# Minibinder substitutions against a gluconate 2-dehydrogenase subunit 3 family protein

The target is a gluconate 2-dehydrogenase subunit 3 family protein from Mycobacteriaceae.

Target sequence: MTNQKLTDQRELLFQALVPTEAANLVALMENIVPHKDPELRDIVFYTALCFDAGLATATALRTEVRALLKELDQQAVKNGAASFAAATAEIQKSLLTAIEGRPIFQQLVYATVSDFYNRHIVWQAIGYPGLAQRDGQGYINQGFDVLDWAEATV

Starting binder: MEEIEEENISLDTVQKLSKLFLKIISLLKKAIKTSDKEERKELKKEIIELYRQLKRKGNDAFRGPIEKAMEYLRFL

Computed backbone of the complex, before any changes:
């Protein structure tokens, strides 16, 4: 009773996905971003939560994501795992590689990478909390237009 | 939207790019914290080289994160 309650508690925060789907989404996102650092594992969970919150109003995307997670689960079971989330890293990677060409996978990569690396917690971990205070007011707008990575910035 | 082509990315490639980006973030952290101006210069050169590798792979999913990281580099 107690262990089962602890295991399910974080996944109860999900709005659109049920706990098993939430666990599978987190496992999928963990394959997209490295998380050996314990602080980064919590960031992946919050990235999944933020994505799930967006699913509450994006009905078509929610349907596609749920169908993909169900398919991954079914394939994991065929490979001897209890679920996609419970599968070995090797099985998880193999199953994701098989679907990497699908548009829904590409959307999940974009959503995961853009949220994970832009998250304020990651930037605070590198010790840059003072960027907003650099040279006073207007910081939020100072650097955005001068970064042009598409044209071989430095 | 300018001349950006949408690119499918393999799982292996996204994992490699993620590791490269985390390396950039780690080096930025060191460059911000060091008081040794010569060490900071060398770290900036290393970050620029990794940035060029990341940009050369041309994946649109990393564009926003790359822009944010380069904003820090220009500040240094």
């Amino acid at each position: 009773m107690t262990n089962q309650k602890l295991t399910d508690q974080r996944e109860l925060l999900f709005q659109a996905l049920v706990p098993t789907e939430a666990a599978n989404l987190v496992a999928l996102m963990e394959n997209i971003v490295p998380h050996k650092d314990p602080e980064l594992r919590d960031i992946v969970f919050y990235t999944a939560l933020c994505f799930d919150a967006g699913l509450a109003t994006a009905t078509a995307l929610r349907t596609e994501v749920r169908a993909l997670l169900k398919e991954l689960d079914q394939q994991a079971v065929k490979n001897g795992a209890a679920s996609f989330a419970a599968a070995t890293a090797e099985i998880q990677k193999s199953l994701l590689t098989a679907i990497e060409g699908r548009p829904i996978f590409q959307q999940l990569v974009y959503a995961t990478v853009s949220d994970f690396y832009n998250r304020h917690i990651v930037w605070q971990a590198i010790g840059y909390p003072g960027l907003a205070q650099r040279d006073g007011q207007g910081y939020i707008n100072q650097g955005f237009d001068v970064l042009d990575w598409a044209e071989a910035t430095v | 939207m300018e001349e950006i082509e949408e690119e499918n990315i393999s799982l292996d490639t996204v994992q490699k790019l993620s590791k490269l980006f985390l390396k950039i973030i780690s080096l930025l952290k060191k460059a911000i914290k060091t008081s040794d101006k010569e060490e900071r210069k060398e770290l900036k050169k290393e970050i620029i080289e990794l940035y060029r590798q990341l940009k050369r792979k041309g994946n649109d999913a990393f564009r926003g994160p790359i822009e944010k990281a380069m904003e820090y580099l220009r500040f240094l």

All structures here were computed, and every statement about binding rests on a prediction rather than a measurement.

## The N-terminal loop and the middle of helix 1

The starting binder served as the reference, the design each mutant had to beat. The first mutant changed isoleucine 9 to leucine, at a loop residue whose backbone hydrogen-bonded to target Gln106. Predicted binding held level. The bond survived, as might be expected when it does not involve the side chain.

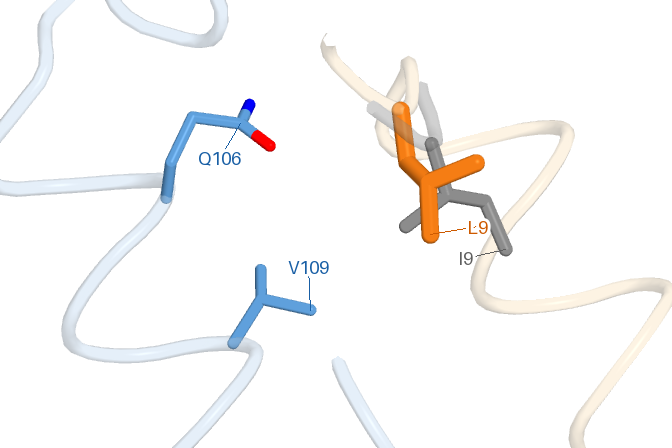
Isoleucine 9 to leucine near target Gln106 and Val109, with the old side chain gray, the new one orange and target residues blue. Here and below, any dashes link polar atoms that lie close in one sampled model; the text counts only contacts that most of the models share.

Serine 18 to valine was paired with arginine 63 to glutamate. Ser18, in helix 1, had hydrogen-bonded to target Tyr117 and the Ile32 backbone and touched Pro34; Arg63, in helix 3, had no lasting contact. A predicted gain made this the reference. The binder shifted, and Val18 lay against target Val33 and Tyr117, while Glu63 stayed uninvolved. A compact side chain may fit well here, although neither substitution was tested alone.

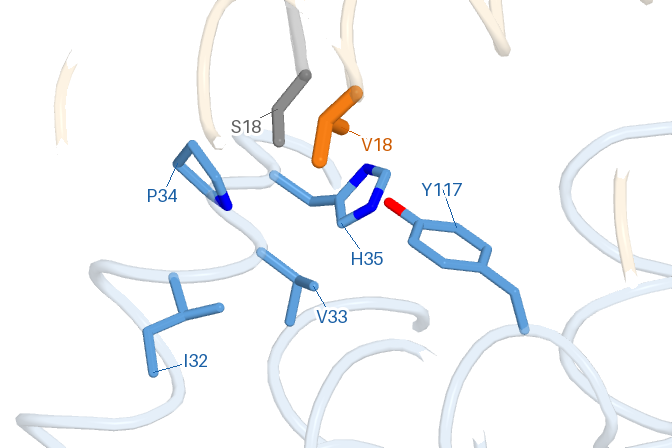
Serine 18 to valine beside target Ile32, Val33, Pro34 and Tyr117.

Next came lysine 16 to glutamate with phenylalanine 21 to methionine, both in helix 1. Of the old residues, only Phe21 engaged the target, at Tyr117. There was no predicted gain or loss. Met21 kept that contact, suggesting that a flexible nonpolar chain could stand in for the ring.

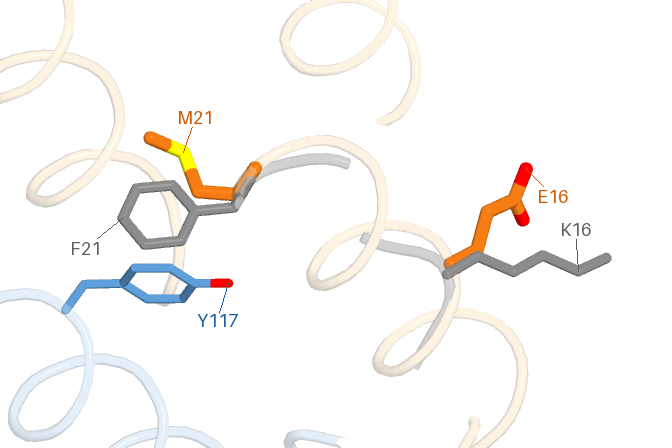
Phenylalanine 21 to methionine and lysine 16 to glutamate, with target Tyr117 and the old binder overlaid on the new pose.

Valine 18 to glutamine, at the contact with target Val33 and Tyr117, accompanied arginine 52 to methionine, away from the interface in helix 2. The prediction was essentially unchanged. Gln18 kept both neighbors and added hydrogen bonds to Tyr117 and the Pro34 backbone. These may only have repaid the cost of taking an amide out of water.

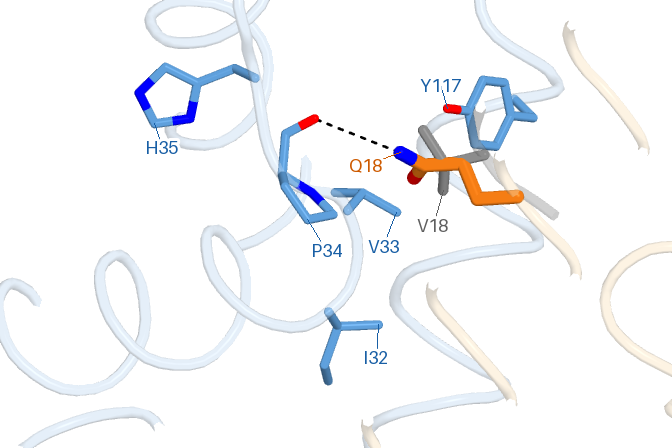
Valine 18 to glutamine beside target Val33, Pro34 and Tyr117.

Phenylalanine 21 to methionine returned, now with leucine 22 to aspartate. Phe21 had rested on target Tyr117, and Leu22 on His35 and Ile126. The pair brought a predicted gain and became the reference. Met21 still met Tyr117, while Asp22 hydrogen-bonded to target His35 and Tyr117, both plausible donors to a carboxylate. Since Met21 had appeared in a neutral mutant, Asp22 was the likelier cause.

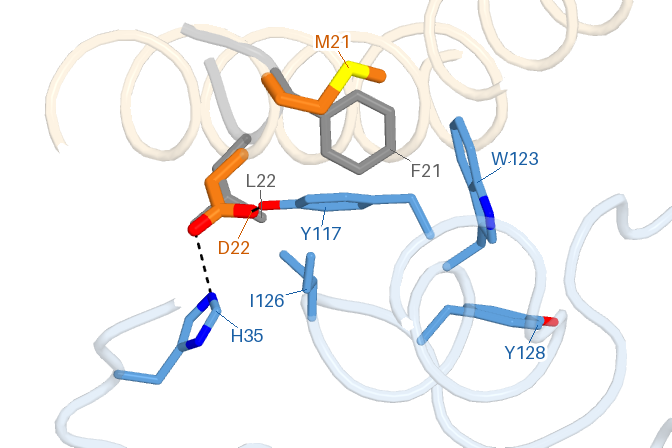
Leucine 22 to aspartate and phenylalanine 21 to methionine near target His35, Tyr117 and Ile126.

## Later turns of helix 1, the loop and helix 3

One mutant combined isoleucine 25 to phenylalanine with alanine 69 to proline. Ile25 had touched target Tyr117; Ala69, in helix 3, had no stable partner. A predicted loss followed, even though Phe25 also reached target Ile121 and Val122. The ring may have fitted poorly, or proline, which lacks a backbone NH, may have disturbed helix 3.

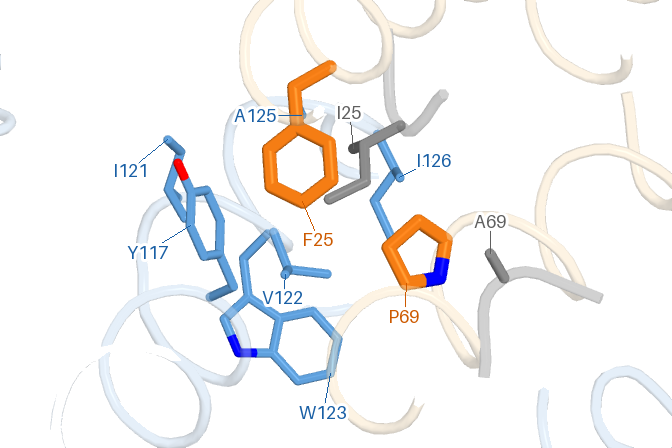
Isoleucine 25 to phenylalanine and alanine 69 to proline near target Tyr117, Ile121 and Val122.

Isoleucine 9 to threonine revisited the backbone link to target Gln106. The predicted effect was negligible. That link persisted again, so the side chain's identity seemed to matter little.

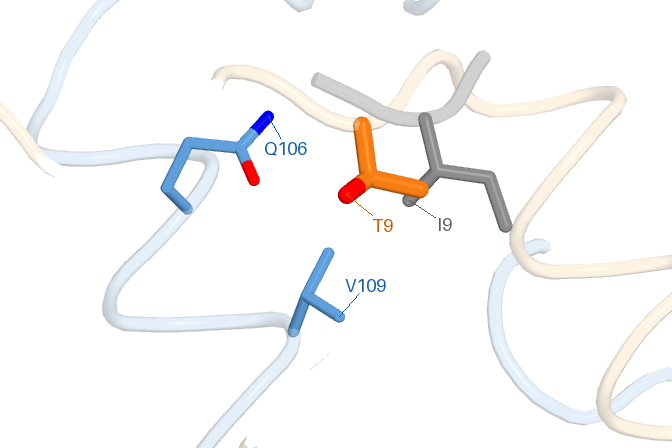
Isoleucine 9 to threonine near target Gln106 and Val109.

Lysine 29 to isoleucine altered a helix 1 residue lying against target Ile126. This single substitution produced a predicted gain and was carried forward. Ile29 settled on target Gly127 and Tyr128, and in the shifted pose binder Asp22 reached target Ile126 and binder Tyr72 reached Leu147. An uncharged aliphatic group probably suited this largely nonpolar patch better than lysine.

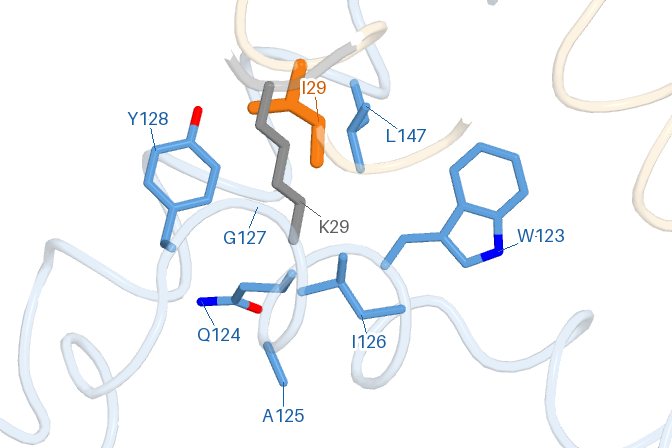
Lysine 29 to isoleucine near target Ile126, Gly127 and Tyr128.

In helix 3, alanine 61 to tryptophan came with phenylalanine 62 to glutamine. Both old residues had touched target Val113, and Ala61 also Tyr110. The predicted loss was large. Trp61 kept alanine's partners, but Gln62 had none, and binder Lys68 and Tyr72 left target Trp123 and Leu147. Added bulk, lost nonpolar packing or both could have displaced the helix.

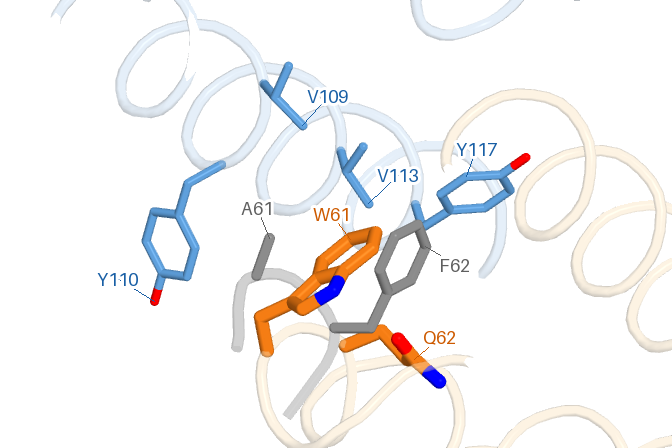
Alanine 61 to tryptophan and phenylalanine 62 to glutamine near target Tyr110 and Val113.

## The first turns of helix 1, and helix 3

Glutamine 15 to methionine replaced a residue that hydrogen-bonded to target Lys93 and the Asn31 backbone and touched Pro34. It caused a large predicted loss. Met15 merely brushed against Lys93, and binder Leu11 lost target Lys93 and Leu96. Methionine is similar in size but lacks the amide, so those hydrogen bonds probably helped position the helix.

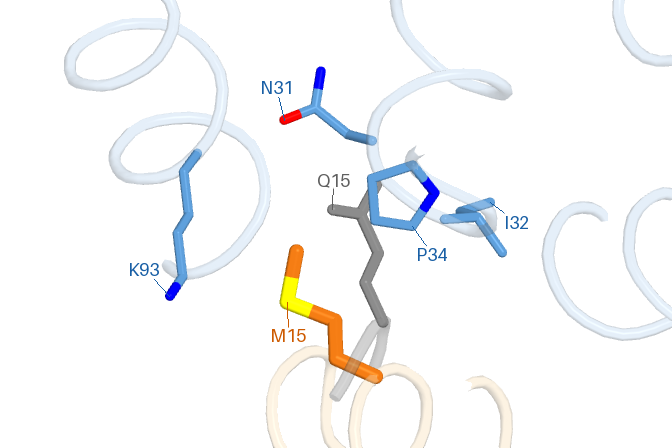
Glutamine 15 to methionine among target Asn31, Pro34 and Lys93.

Serine 10 to isoleucine was joined by leucine 11 to phenylalanine. Ser10, in the loop, had grazed target Glu100. Leu11 had nestled among target Ile32, Lys93, Leu96 and Phe105, its backbone bonded to Glu100. Here too the predicted loss was large. Ile10 remained peripheral; Phe11 picked up Asn31, but it and binder Val14 both lost target Ile32. The ring may have been too large for the pocket, though Ile10 could have contributed.

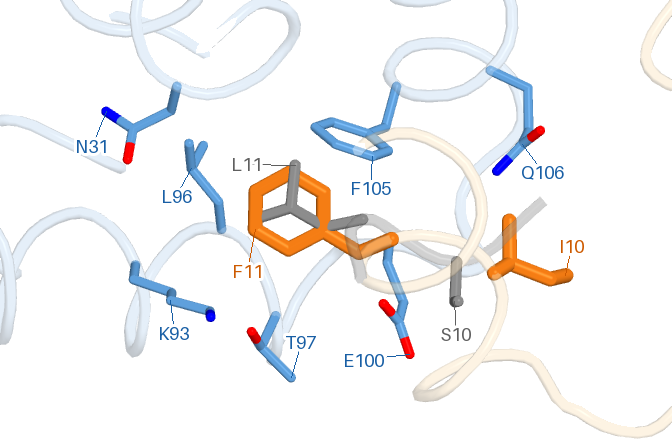
Leucine 11 to phenylalanine and serine 10 to isoleucine near target Lys93, Leu96, Glu100 and Phe105.

Phenylalanine 75 to valine shortened a helix 3 residue that only skimmed target Ala150. Predicted binding stayed about the same. Val75 made no lasting contact, implying that the ring had added little.

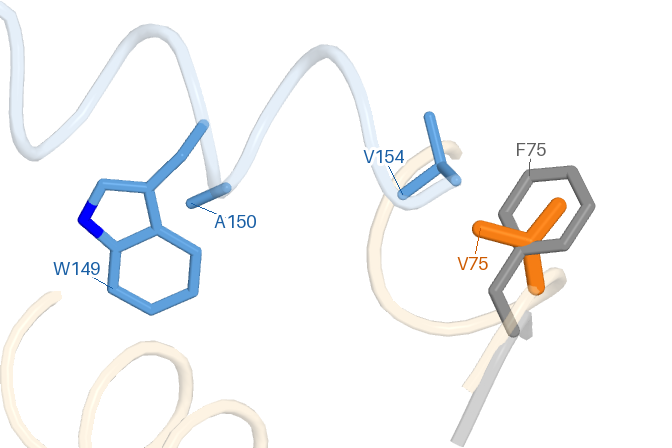
Phenylalanine 75 to valine near target Trp149 and Ala150.

Leucine 11 to tyrosine tested the pocket of target Ile32, Lys93, Leu96 and Phe105 with a single substitution. The result was a predicted loss. Tyr11 hydrogen-bonded to target Asn31, but both it and binder Val14 lost target Ile32, and binder Gln15 lost its bond to Lys93. As with phenylalanine, a ring apparently disturbed the fit.

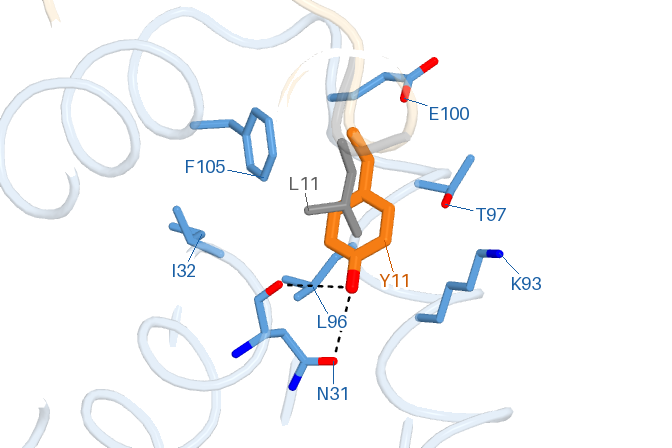
Leucine 11 to tyrosine among target Asn31, Ile32, Lys93 and Phe105.

Aspartate 12 to tryptophan was combined with phenylalanine 62 to glutamine. Asp12 had formed a salt bridge with target Lys93, and Phe62 had leaned on Val113. The mutant suffered a large predicted loss. The salt bridge vanished, Trp12 scarcely reached target Glu100, and Gln62 again had no partner. Both mutants containing Gln62 fared badly, but neither isolated it.

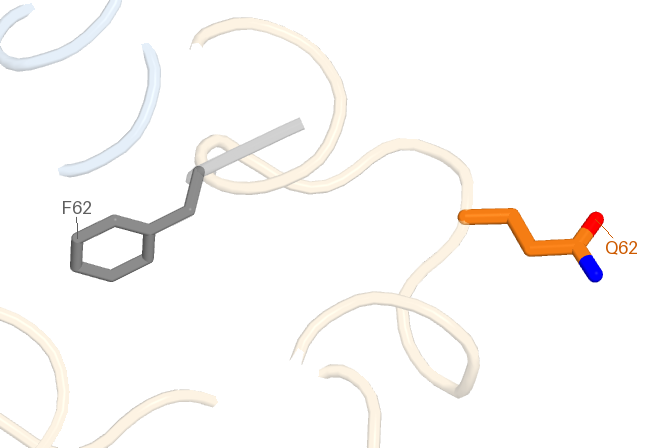
Phenylalanine 62 to glutamine, with the old binder overlaid on the new pose and no target residue near enough to draw.

## Helix 1 and the ends of the chain

Valine 18 to tryptophan enlarged the side chain facing target Val33 and Tyr117. A large predicted loss resulted. Trp18 extended to target His35, while binder Asp22 lost its packing there and its hydrogen bond to Tyr117. The indole probably crowded that polar arrangement.

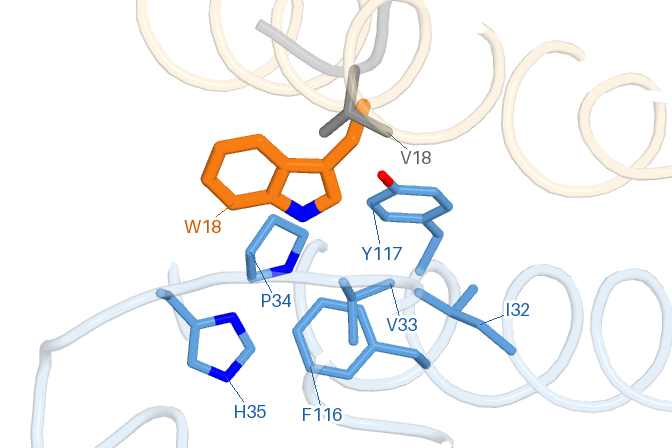
Valine 18 to tryptophan near target Val33, His35 and Tyr117.

Leucine 76 to methionine changed the binder's C-terminal residue, which had no regular target contact. The prediction hardly moved. Met76 likewise found no partner.

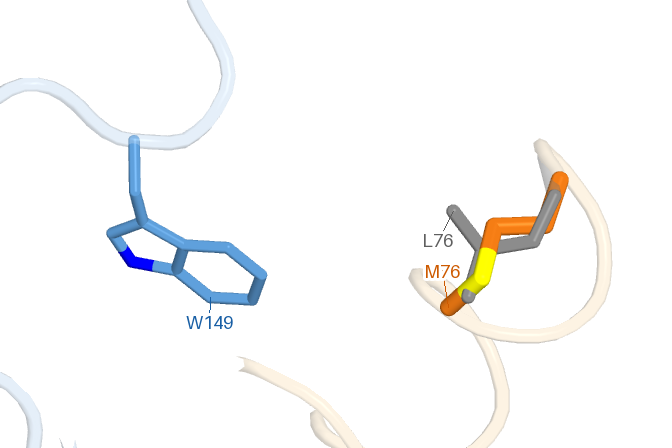
Leucine 76 to methionine near target Trp149.

Asparagine 8 to tryptophan came with valine 18 to methionine. Asn8, in the loop, had touched target Gln106, and Val18 had touched Val33 and Tyr117. Together they gave a large predicted loss. Trp8 added target Glu100 and Gly101, and Met18 added Pro34 and His35, yet binder Leu11 lost Lys93, Leu96 and Phe105. Either substitution may have pried Leu11 from its pocket; length alone at position 18 was a poor explanation, given that glutamine was tolerated.

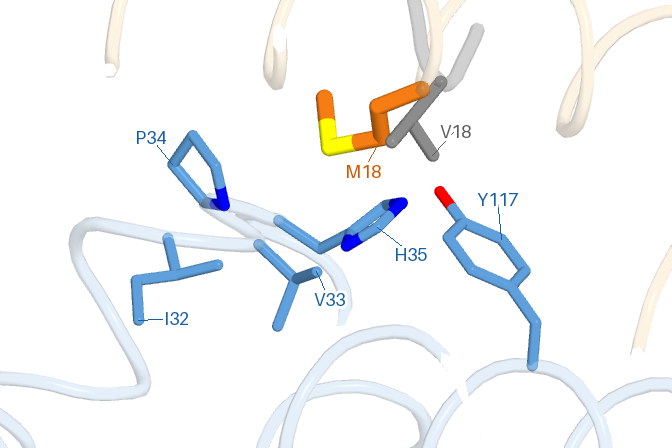
Valine 18 to methionine near target Val33, Pro34, His35 and Tyr117.

Isoleucine 25 to leucine was paired with isoleucine 29 to leucine. Ile25 had lain on target Tyr117, Trp123 and Ile126, and Ile29 on Gly127 and Tyr128. Neither a gain nor a loss was predicted. Leu25 kept the same partners and Leu29 traded Tyr128 for Trp123, suggesting that this patch accepted either branching pattern.

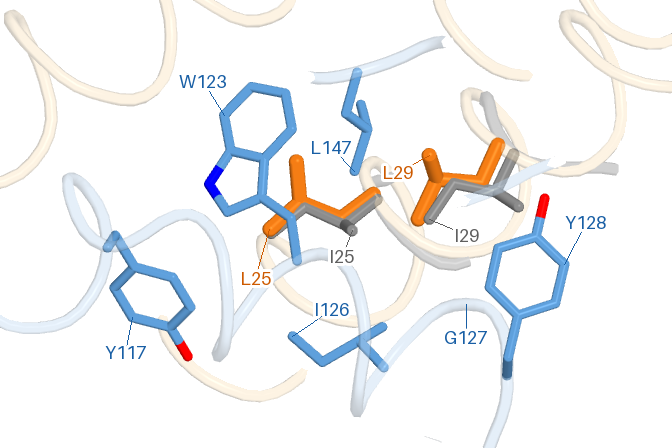
Isoleucine 25 to leucine and isoleucine 29 to leucine near target Tyr117, Trp123, Gly127 and Tyr128.

## The whole interface

The best design carried serine 18 to valine, phenylalanine 21 to methionine, leucine 22 to aspartate, lysine 29 to isoleucine and arginine 63 to glutamate. It showed a large predicted gain over the start, with a confidently modelled interface.

Its sequence: MEEIEEENISLDTVQKLVKLMDKIISLLIKAIKTSDKEERKELKKEIIELYRQLKRKGNDAFEGPIEKAMEYLRFL

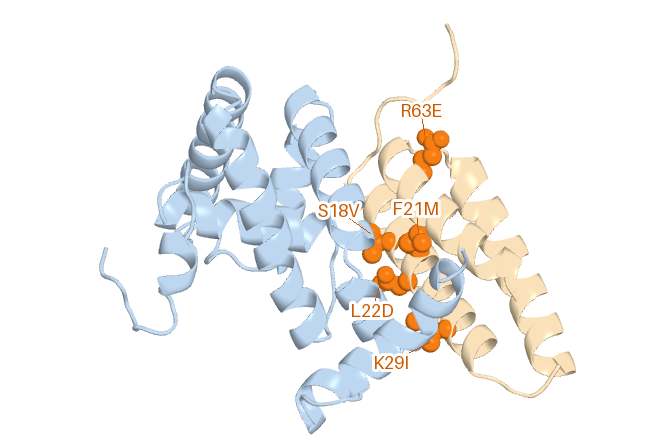
The final complex, with the target pale blue, the binder pale orange and side chains that differ from the start as orange spheres.

The predictions favor a binder anchored along helix 1. Near its start, they favor leucine at position 11 in the pocket of target Ile32, Leu96 and Phe105, and glutamine at 15 bonding to target Asn31 and Lys93. Aspartate at 12, paired with Lys93, is probably worth keeping.

Further along, they favor valine or glutamine at 18, methionine or phenylalanine at 21, and an acceptor such as aspartate at 22 for target His35 and Tyr117. Positions 25 and 29 suit branched aliphatic side chains against the target surface from Tyr117 to Tyr128. On helix 3, the evidence leans toward a small residue at 61 and a nonpolar one at 62 against target Val113. Positions 9, 75 and 76 tolerated the changes tried.

The predictions argue against aromatic rings at 11, tryptophan at 18 and removal of the amide at 15, and less certainly against phenylalanine at 25 or proline in helix 3. Extra contacts at one position were repeatedly accompanied by a predicted loss when established contacts gave way elsewhere.